The target is a bacterial Trm112 family protein: MISDQLLEILRCPQDRSALHHADADQIQRINERIKSQELTNVGGERVKKQLDGGLIRESGDLLYPVIEQIAVMLPDEAIDLTSTN

The starting binder is a nanobody, numbered sequentially along its chain: EVQLVESGGGLVQPGGSLTLSCAASGFTVSTSLMAWYRQAPGKKRELVAYILPKGKTNYMDSVKGRFTISRDNAKNSVYLQMNSLRAEDTAVYYCAKLDKGLLLEDAEGIDYWGQGTLVTVSS

Predicted starting complex, target first:
Amino acid sequence: MISDQLLEILRCPQDRSALHHADADQIQRINERIKSQELTNVGGERVKKQLDGGLIRESGDLLYPVIEQIAVMLPDEAIDLTSTN
Amino acid sequence: EVQLVESGGGLVQPGGSLTLSCAASGFTVSTSLMAWYRQAPGKKRELVAYILPKGKTNYMDSVKGRFTISRDNAKNSVYLQMNSLRAEDTAVYYCAKLDKGLLLEDAEGIDYWGQGTLVTVSS
């Protein structure tokens, strides 16, 4: 898992806001949509890999995936939490 | 000591292909986050492709479908197969090892990289 120290200094690459962990229930719901092939990331690609966690920026609208204990801090791979997709 | 040595760059015509190699020593490629970055003249380094320890790969949009990252565990090496090369692919290509559990678009999170190998795509 991402350490508390590292999380404290991480910033969203788009708006530079702070990040917090997504809770387990939210990750489970996202993973169900991934399994059903219903989730598209910001870059327009279908998300195929189950998430181990996620980091949500301060405004609450974007999640950056955590996969294999790696925080994927790439704008195009982020997940839009306000989208119906 | 961690070392990364890139090779395979050269001059190629548009539409051509090259295979870049990254020979690693001092650590095990198959359990590491590995990436290729590139730096075009006058630009900052940018992420091209990555491979996670368990084998997931992805690519920047401009190279998807043309580039393939792979690794060979027996040779402790990472490769970048580049097909359908374009002039905008001209850059120095760097193999990188990332230790901090962060995958970043720019080079800020790179812990180790090599000296790079130049790819020139010229009509």

All structures and effects on binding here are a prediction model's plausible estimates, and none has been measured.

Problem 1. The starting nanobody, our first reference, receives tyrosine in place of Gly101 and aspartate in place of Glu105. Gly101 hydrogen-bonds backbone to backbone with target Ala71, while Glu105 grazes target Met73, Leu74 and Pro75. How does the variant rank?

Solution. It ranks far lower, so the reference stays. No reliable pose is predicted, and neither mutation can be blamed individually.

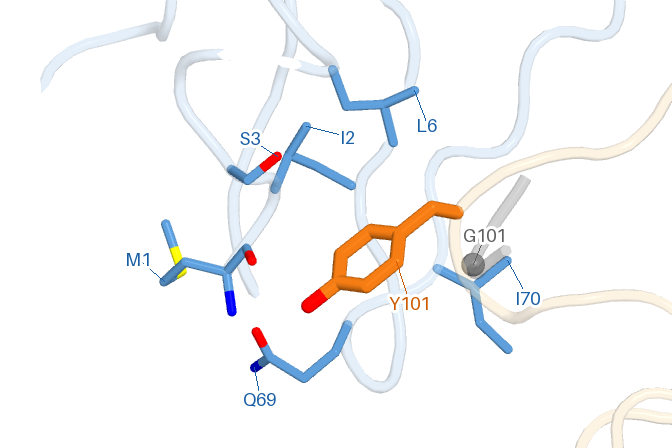
Tyrosine (orange) in place of Gly101 (gray), overlaid on the reference pose, with target residues including Ile2, Gln69 and Ile70 in blue. Dashes in these pictures mark polar contacts in a single prediction; the description keeps to bonds found in a majority of the models.

Problem 2. Lys100 brushes target Leu6. Leu103 forms backbone hydrogen bonds with target Ala71 and Met73 and rests against Val72 and Leu74. What follows from arginine in place of Lys100 and isoleucine in place of Leu103?

Solution. The pair ranks far higher and becomes the reference. Arg100 stays peripheral, while Ile103 keeps leucine's contacts and adds target Ile70. Isoleucine branches near the backbone and favors extended conformations, which may suit pairing with this target strand.

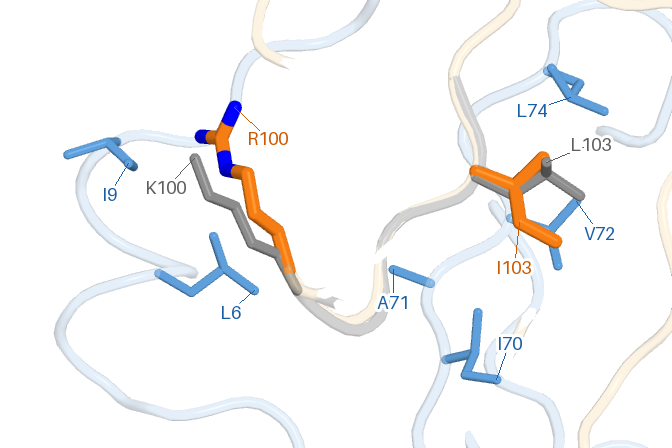
Isoleucine in place of Leu103 and arginine in place of Lys100, with target Leu6, Ile70 and Val72.

Problem 3. Ile103 lies against target Ile70, Val72 and Leu74. What happens with leucine in place of Ile103, keeping Arg100?

Solution. This is computed to be strongly unfavorable, and isoleucine stays. The backbone bonds survive, but contact with target Ile70 disappears. The isolated mutation points to position 103 as a main source of the previous gain.

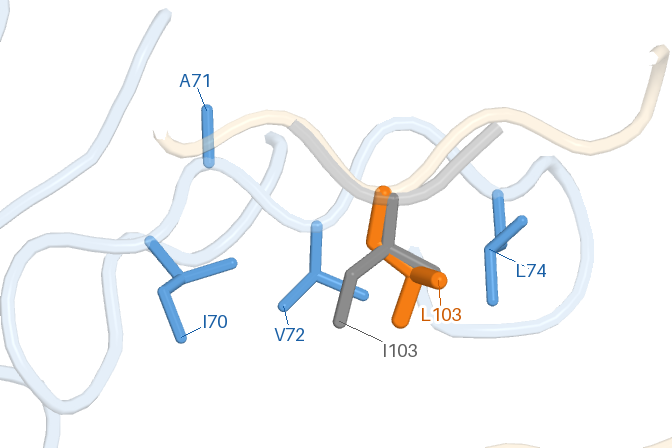
Leucine in place of Ile103, with target Ile70, Val72 and Leu74.

Problem 4. Lys54 leans on target Glu68 and shares a backbone hydrogen bond with it. How does glycine in place of Lys54 fare?

Solution. It ranks far lower and is dropped. The hydrogen bond remains but the packing is lost, suggesting that lysine's long, positive side chain matters beside this acidic loop residue.

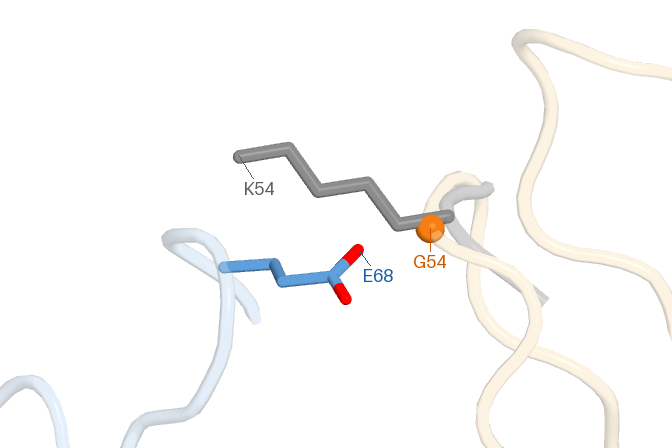
Glycine in place of Lys54, with target Glu68.

Problem 5. This step puts histidine in place of Pro53, isoleucine in place of Leu102 and isoleucine in place of Glu105. On the target, the proline contacts Ile70, the leucine contacts Leu6 and Leu10, and the glutamate skims Leu74 and Pro75. What results?

Solution. The variant ranks far lower and is set aside. Without a dependable pose, contacts cannot explain why.

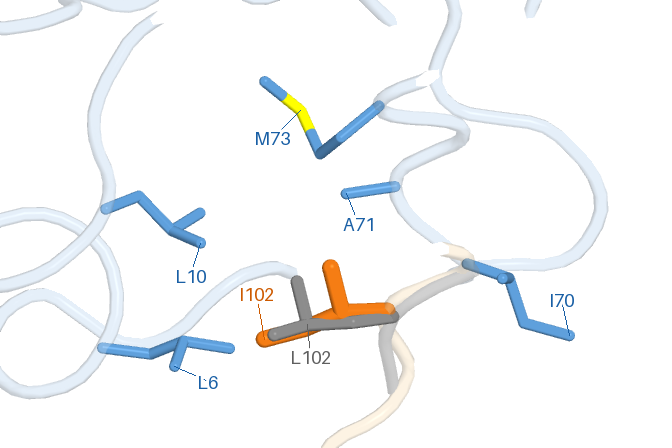
Isoleucine in place of Leu102, with target Leu6, Leu10 and Met73.

Problem 6. Ile103 sits among the target's hydrophobic Ile70, Val72 and Leu74. What does tryptophan in place of Ile103 do?

Solution. It is computed to be highly unfavorable, so the reference holds. No trustworthy pose emerges. The large indole ring probably cannot fit where the two backbones pair closely.

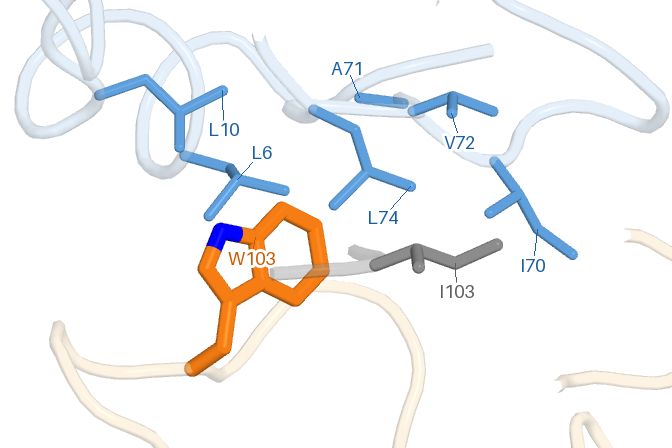
Tryptophan in place of Ile103, overlaid on the reference pose, with target Ile70, Val72 and Leu74.

Problem 7. Leu104 rests on target Met73. How does methionine in place of Leu104 compare?

Solution. It ranks higher and is carried forward. Yet Met104 only grazes target Met73 and Leu74, and binder Ile103 loses its packing against target Val72. The contacts do not explain this gain.

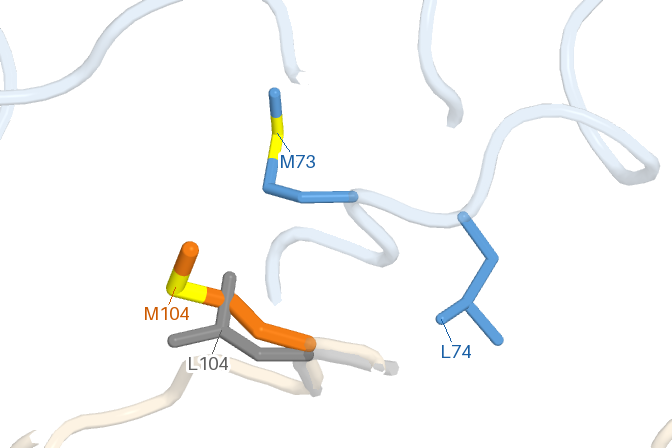
Methionine in place of Leu104, with target Met73 and Leu74.

Problem 8. With Met104 present, the side chain of Ile103 contacts target Ile70 and Leu74. Where does leucine in place of Ile103 rank now?

Solution. It ranks lower, and isoleucine is retained. Leucine keeps the backbone bonds but trades target Ile70 for Val72, while binder Asn58 loses packing against target Glu77. Either change could contribute.

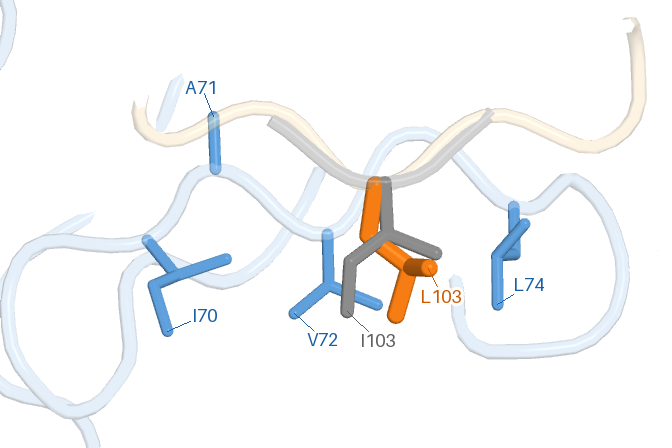
Leucine in place of Ile103, with target Ile70, Ala71, Val72 and Leu74.

Problem 9. Consider serine in place of Leu98, lysine in place of Arg100 and isoleucine in place of Leu102. Leu98 has no consistent target contact, Arg100 brushes target Leu6, and Leu102 lies against target Leu10. What is their combined effect?

Solution. It is computed to be favorable, giving a new reference. Ser98 and Lys100 add no contacts, but Ile102 reaches target Leu6, Leu10 and Met73. Binder Met104 settles onto target Met73, and binder Ile103 exchanges target Ile70 and Leu74 for Val72. Better filling of the hydrophobic patch is plausible, although no mutation is isolated.

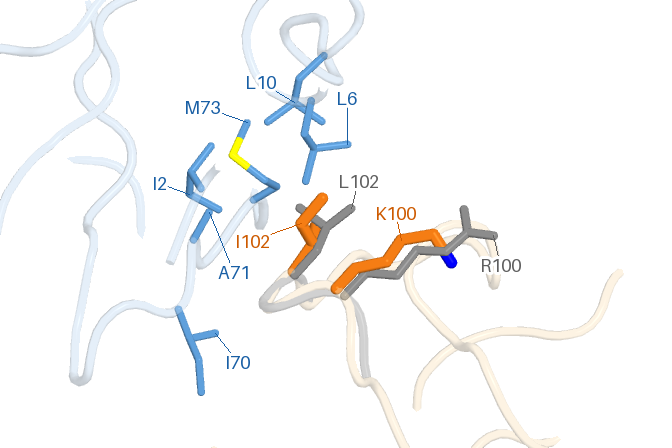
Isoleucine in place of Leu102 and lysine in place of Arg100, with target Leu6, Leu10 and Met73.

Problem 10. Ile103 retains its backbone bonds and now leans on target Val72. What does leucine in place of Ile103 do in this setting?

Solution. The rank is about the same, and the reference stays. Leucine contacts target Val72 and Leu74, and other contacts appear, including a hydrogen bond from binder Asn58 to target Glu45. Isoleucine's earlier advantage may have depended on packing against target Ile70, which it no longer does.

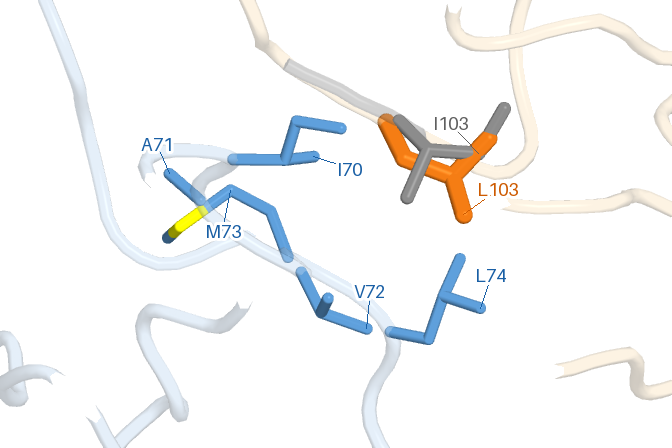
Leucine in place of Ile103, with target Val72, Met73 and Leu74.

Problem 11. This step combines tyrosine in place of Leu52, leucine in place of Lys100 and leucine in place of Ile103. Leu52 contacts target Ile67, Glu68 and Ile70, Lys100 skims target Leu6, and Ile103 meets target Val72. How does it fare?

Solution. It ranks far lower and is discarded. Tyr52 adds target Val72, Leu100 stays peripheral, and Leu103 shifts to target Leu74. Binder Lys56 and Asn58 lose their respective salt bridge and hydrogen bond to target Glu77. Since Leu103 alone is neutral here, the bulky tyrosine or the lost charge may be responsible.

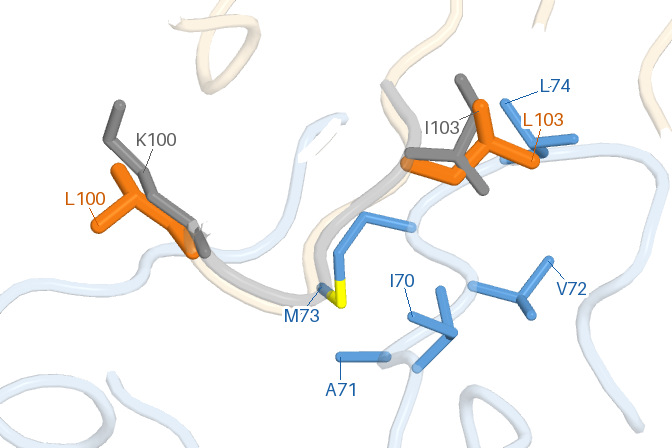
Leucine in place of both Ile103 and Lys100, with target Ile70, Val72 and Leu74.

Problem 12. Lys54 still lies against target Glu68, with a backbone hydrogen bond. What about glutamate in place of Lys54?

Solution. The charge reversal is computed to be strongly unfavorable and is not kept. Glu54 contacts target Lys49 and Glu68 but loses the hydrogen bond, and binder Leu52 loses its packing against Glu68. Repulsion between the neighboring glutamates is a likely cause.

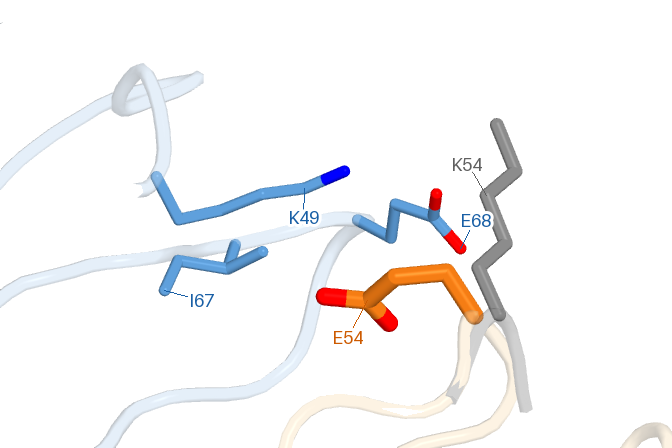
Glutamate in place of Lys54, with target Lys49, Ile67 and Glu68.

Problem 13. Lys100 grazes target Leu6, and Ile102 nestles among target Leu6, Leu10 and Met73. How do histidine in place of Lys100 and tryptophan in place of Ile102 rank?

Solution. Together they rank far lower, leaving the reference unchanged. His100 makes no lasting contact, and Trp102 swaps target Met73 for Ala71. The ring may fit poorly, though losing lysine could also matter.

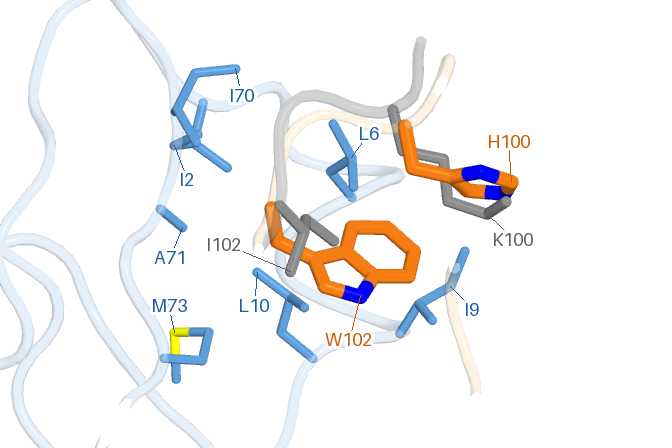
Tryptophan in place of Ile102 and histidine in place of Lys100, with target Leu6, Leu10 and Ala71.

Problem 14. Gly101 bonds to the backbone of target Ala71, and Glu105 lightly touches target Leu74 and Pro75. What comes of glutamate in place of Gly101 with phenylalanine in place of Glu105?

Solution. The pair ranks far lower and is dropped. Glu101 keeps the bond and adds target Ile70, while Phe105 only skims target Met73 and Leu74. These contacts offer no clear explanation.

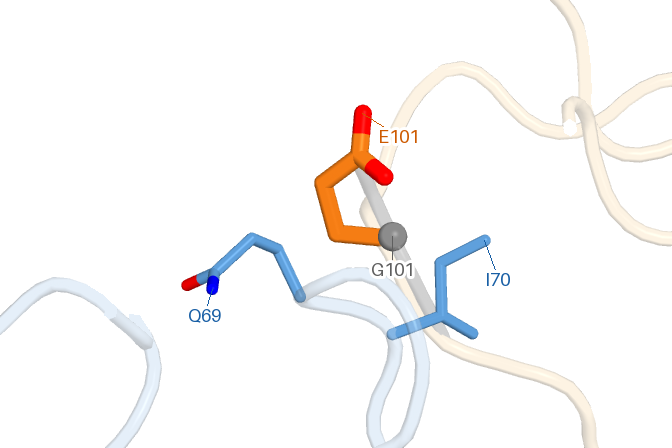
Glutamate in place of Gly101, with target Gln69 and Ile70.

Problem 15. Take tyrosine in place of Leu33, glycine in place of Lys54 and proline in place of Gly109. Leu33 contacts target Ile70, Lys54 contacts target Glu68, and Gly109 has no regular partner on the target. What is the outcome?

Solution. The combination is computed to be highly unfavorable and is rejected. Its pose is uncertain. Gly54 alone is costly in step 4, so this says little about the other mutations.

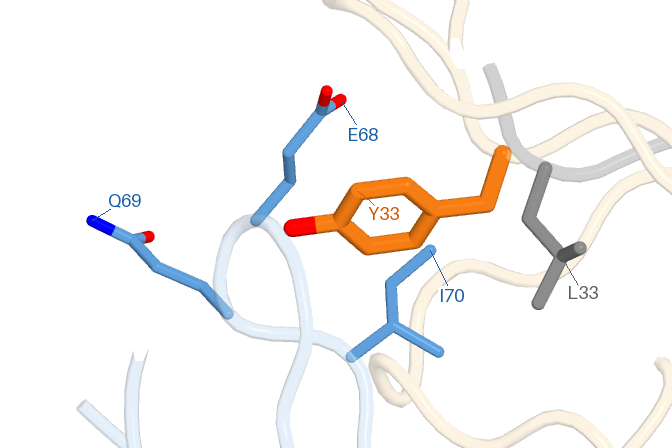
Tyrosine in place of Leu33, with target Glu68, Gln69 and Ile70.

Problem 16. Lys100 makes only glancing contact with target Leu6. How does alanine in place of Lys100 compare?

Solution. It ranks lower, so lysine stays. Alanine also grazes Leu6, and binder Glu105 gains packing against target Pro75, so contacts do not explain the loss. A positive charge here may help at a distance, since the target is acidic overall.

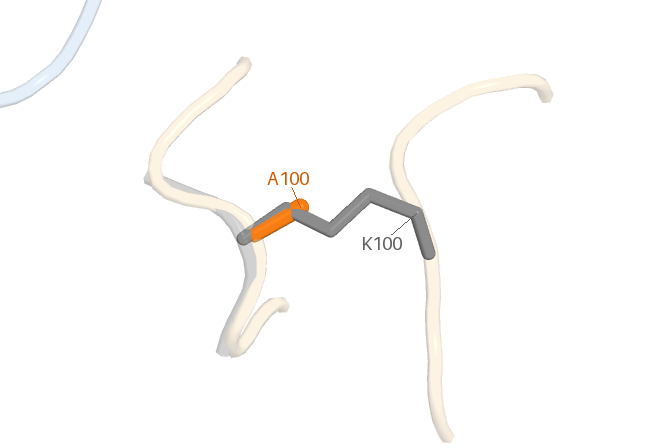
Alanine in place of Lys100, with no target residue near enough to draw.

Problem 17. Tyr50 rests against target Leu74 and Glu77, hydrogen-bonding to the latter, and Gly101 pairs with target Ala71. What happens with phenylalanine in place of Tyr50 and histidine in place of Gly101?

Solution. The rank is essentially unchanged, and the reference stands. Phe50 keeps only target Leu74, and binder Lys56 loses its salt bridge to target Glu77. His101 retains the backbone bond, contacts target Met1 and Ile70, and hydrogen-bonds to Met1's backbone. Gains may offset losses, and position 101 can evidently hold a sizable side chain.

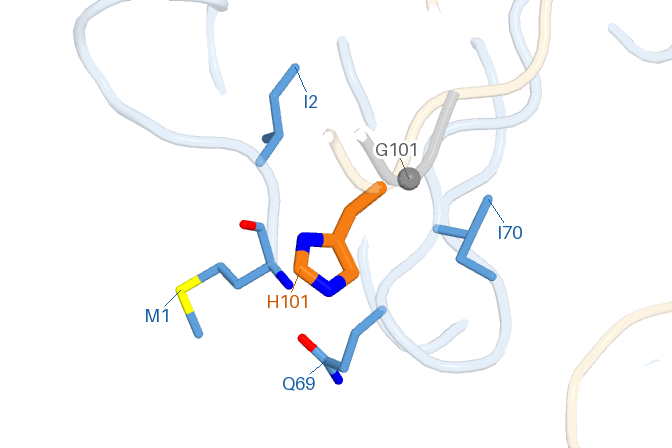
Histidine in place of Gly101, with target Met1, Ile2 and Ile70.

Problem 18. This step puts glycine in place of each of Lys54, Asn58 and Met104. These contact target Glu68, Glu77 and Met73 respectively, the first two also through hydrogen bonds. Where does it rank?

Solution. It ranks lower and is not adopted. Gly54 keeps its backbone bond, while Gly58 and Gly104 scarcely reach the target. Lost side-chain packing probably outweighs new contacts from binder Pro53 and Glu105, though the cost cannot be apportioned.

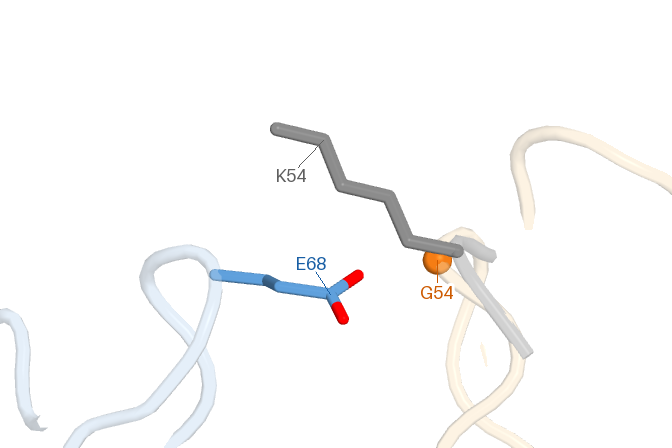
Glycine in place of Lys54, with target Glu68.

Problem 19. Leu52 lies against target Ile67, Glu68 and Ile70, while Ile103 pairs with the target strand and contacts its Val72. What follows from asparagine in place of Leu52 and tryptophan in place of Ile103?

Solution. The variant ranks far lower, and the reference remains. No credible pose is found. Tryptophan's bulk could suffice, as in step 6, leaving the effect of asparagine unknown.

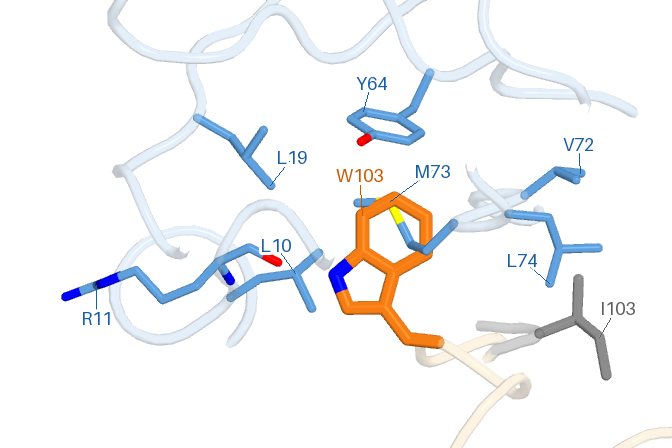
Tryptophan in place of Ile103, overlaid on the reference pose, with target Val72, Met73 and Leu74.

The best design overall comes from step 9: EVQLVESGGGLVQPGGSLTLSCAASGFTVSTSLMAWYRQAPGKKRELVAYILPKGKTNYMDSVKGRFTISRDNAKNSVYLQMNSLRAEDTAVYYCAKSDKGIIMEDAEGIDYWGQGTLVTVSS

It ranks far higher than the start and has a confidently predicted interface. It carries serine in place of Leu98, isoleucine in place of both Leu102 and Leu103, and methionine in place of Leu104.

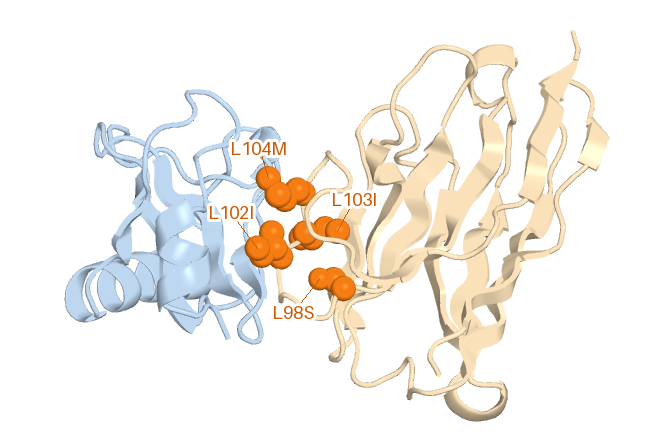
The final complex, with the target pale blue, the binder pale orange and side chains that differ from the start as orange spheres.

Against this target, the predictions favor a CDR3 loop whose backbone at positions 101 and 103 pairs with target Ala71 and Met73, supported by medium-sized hydrophobic side chains. Isoleucine at 102 covers target Leu6, Leu10 and Met73. At 103, isoleucine matches or outranks leucine depending on its neighbors, and at 104, methionine outranks leucine.

Elsewhere, the favored design sets binder Leu33 and Leu52 against target Ile70, and binder Leu47, Tyr50 and Met60 against target Leu74. It meets the target's acidic residues with positive or polar partners: Lys54 at target Glu68, Lys64 at target Glu45, and Tyr50, Lys56 and Asn58 at target Glu77. Of these binder residues, only Lys54 is tested alone.

The predictions disfavor tryptophan at 103, glycine or glutamate at 54, and alanine at 100, where lysine does better. Aromatic residues at 33, 52 and 102 and replacements of Glu105 also deserve caution, although they appear only in combination with other mutations.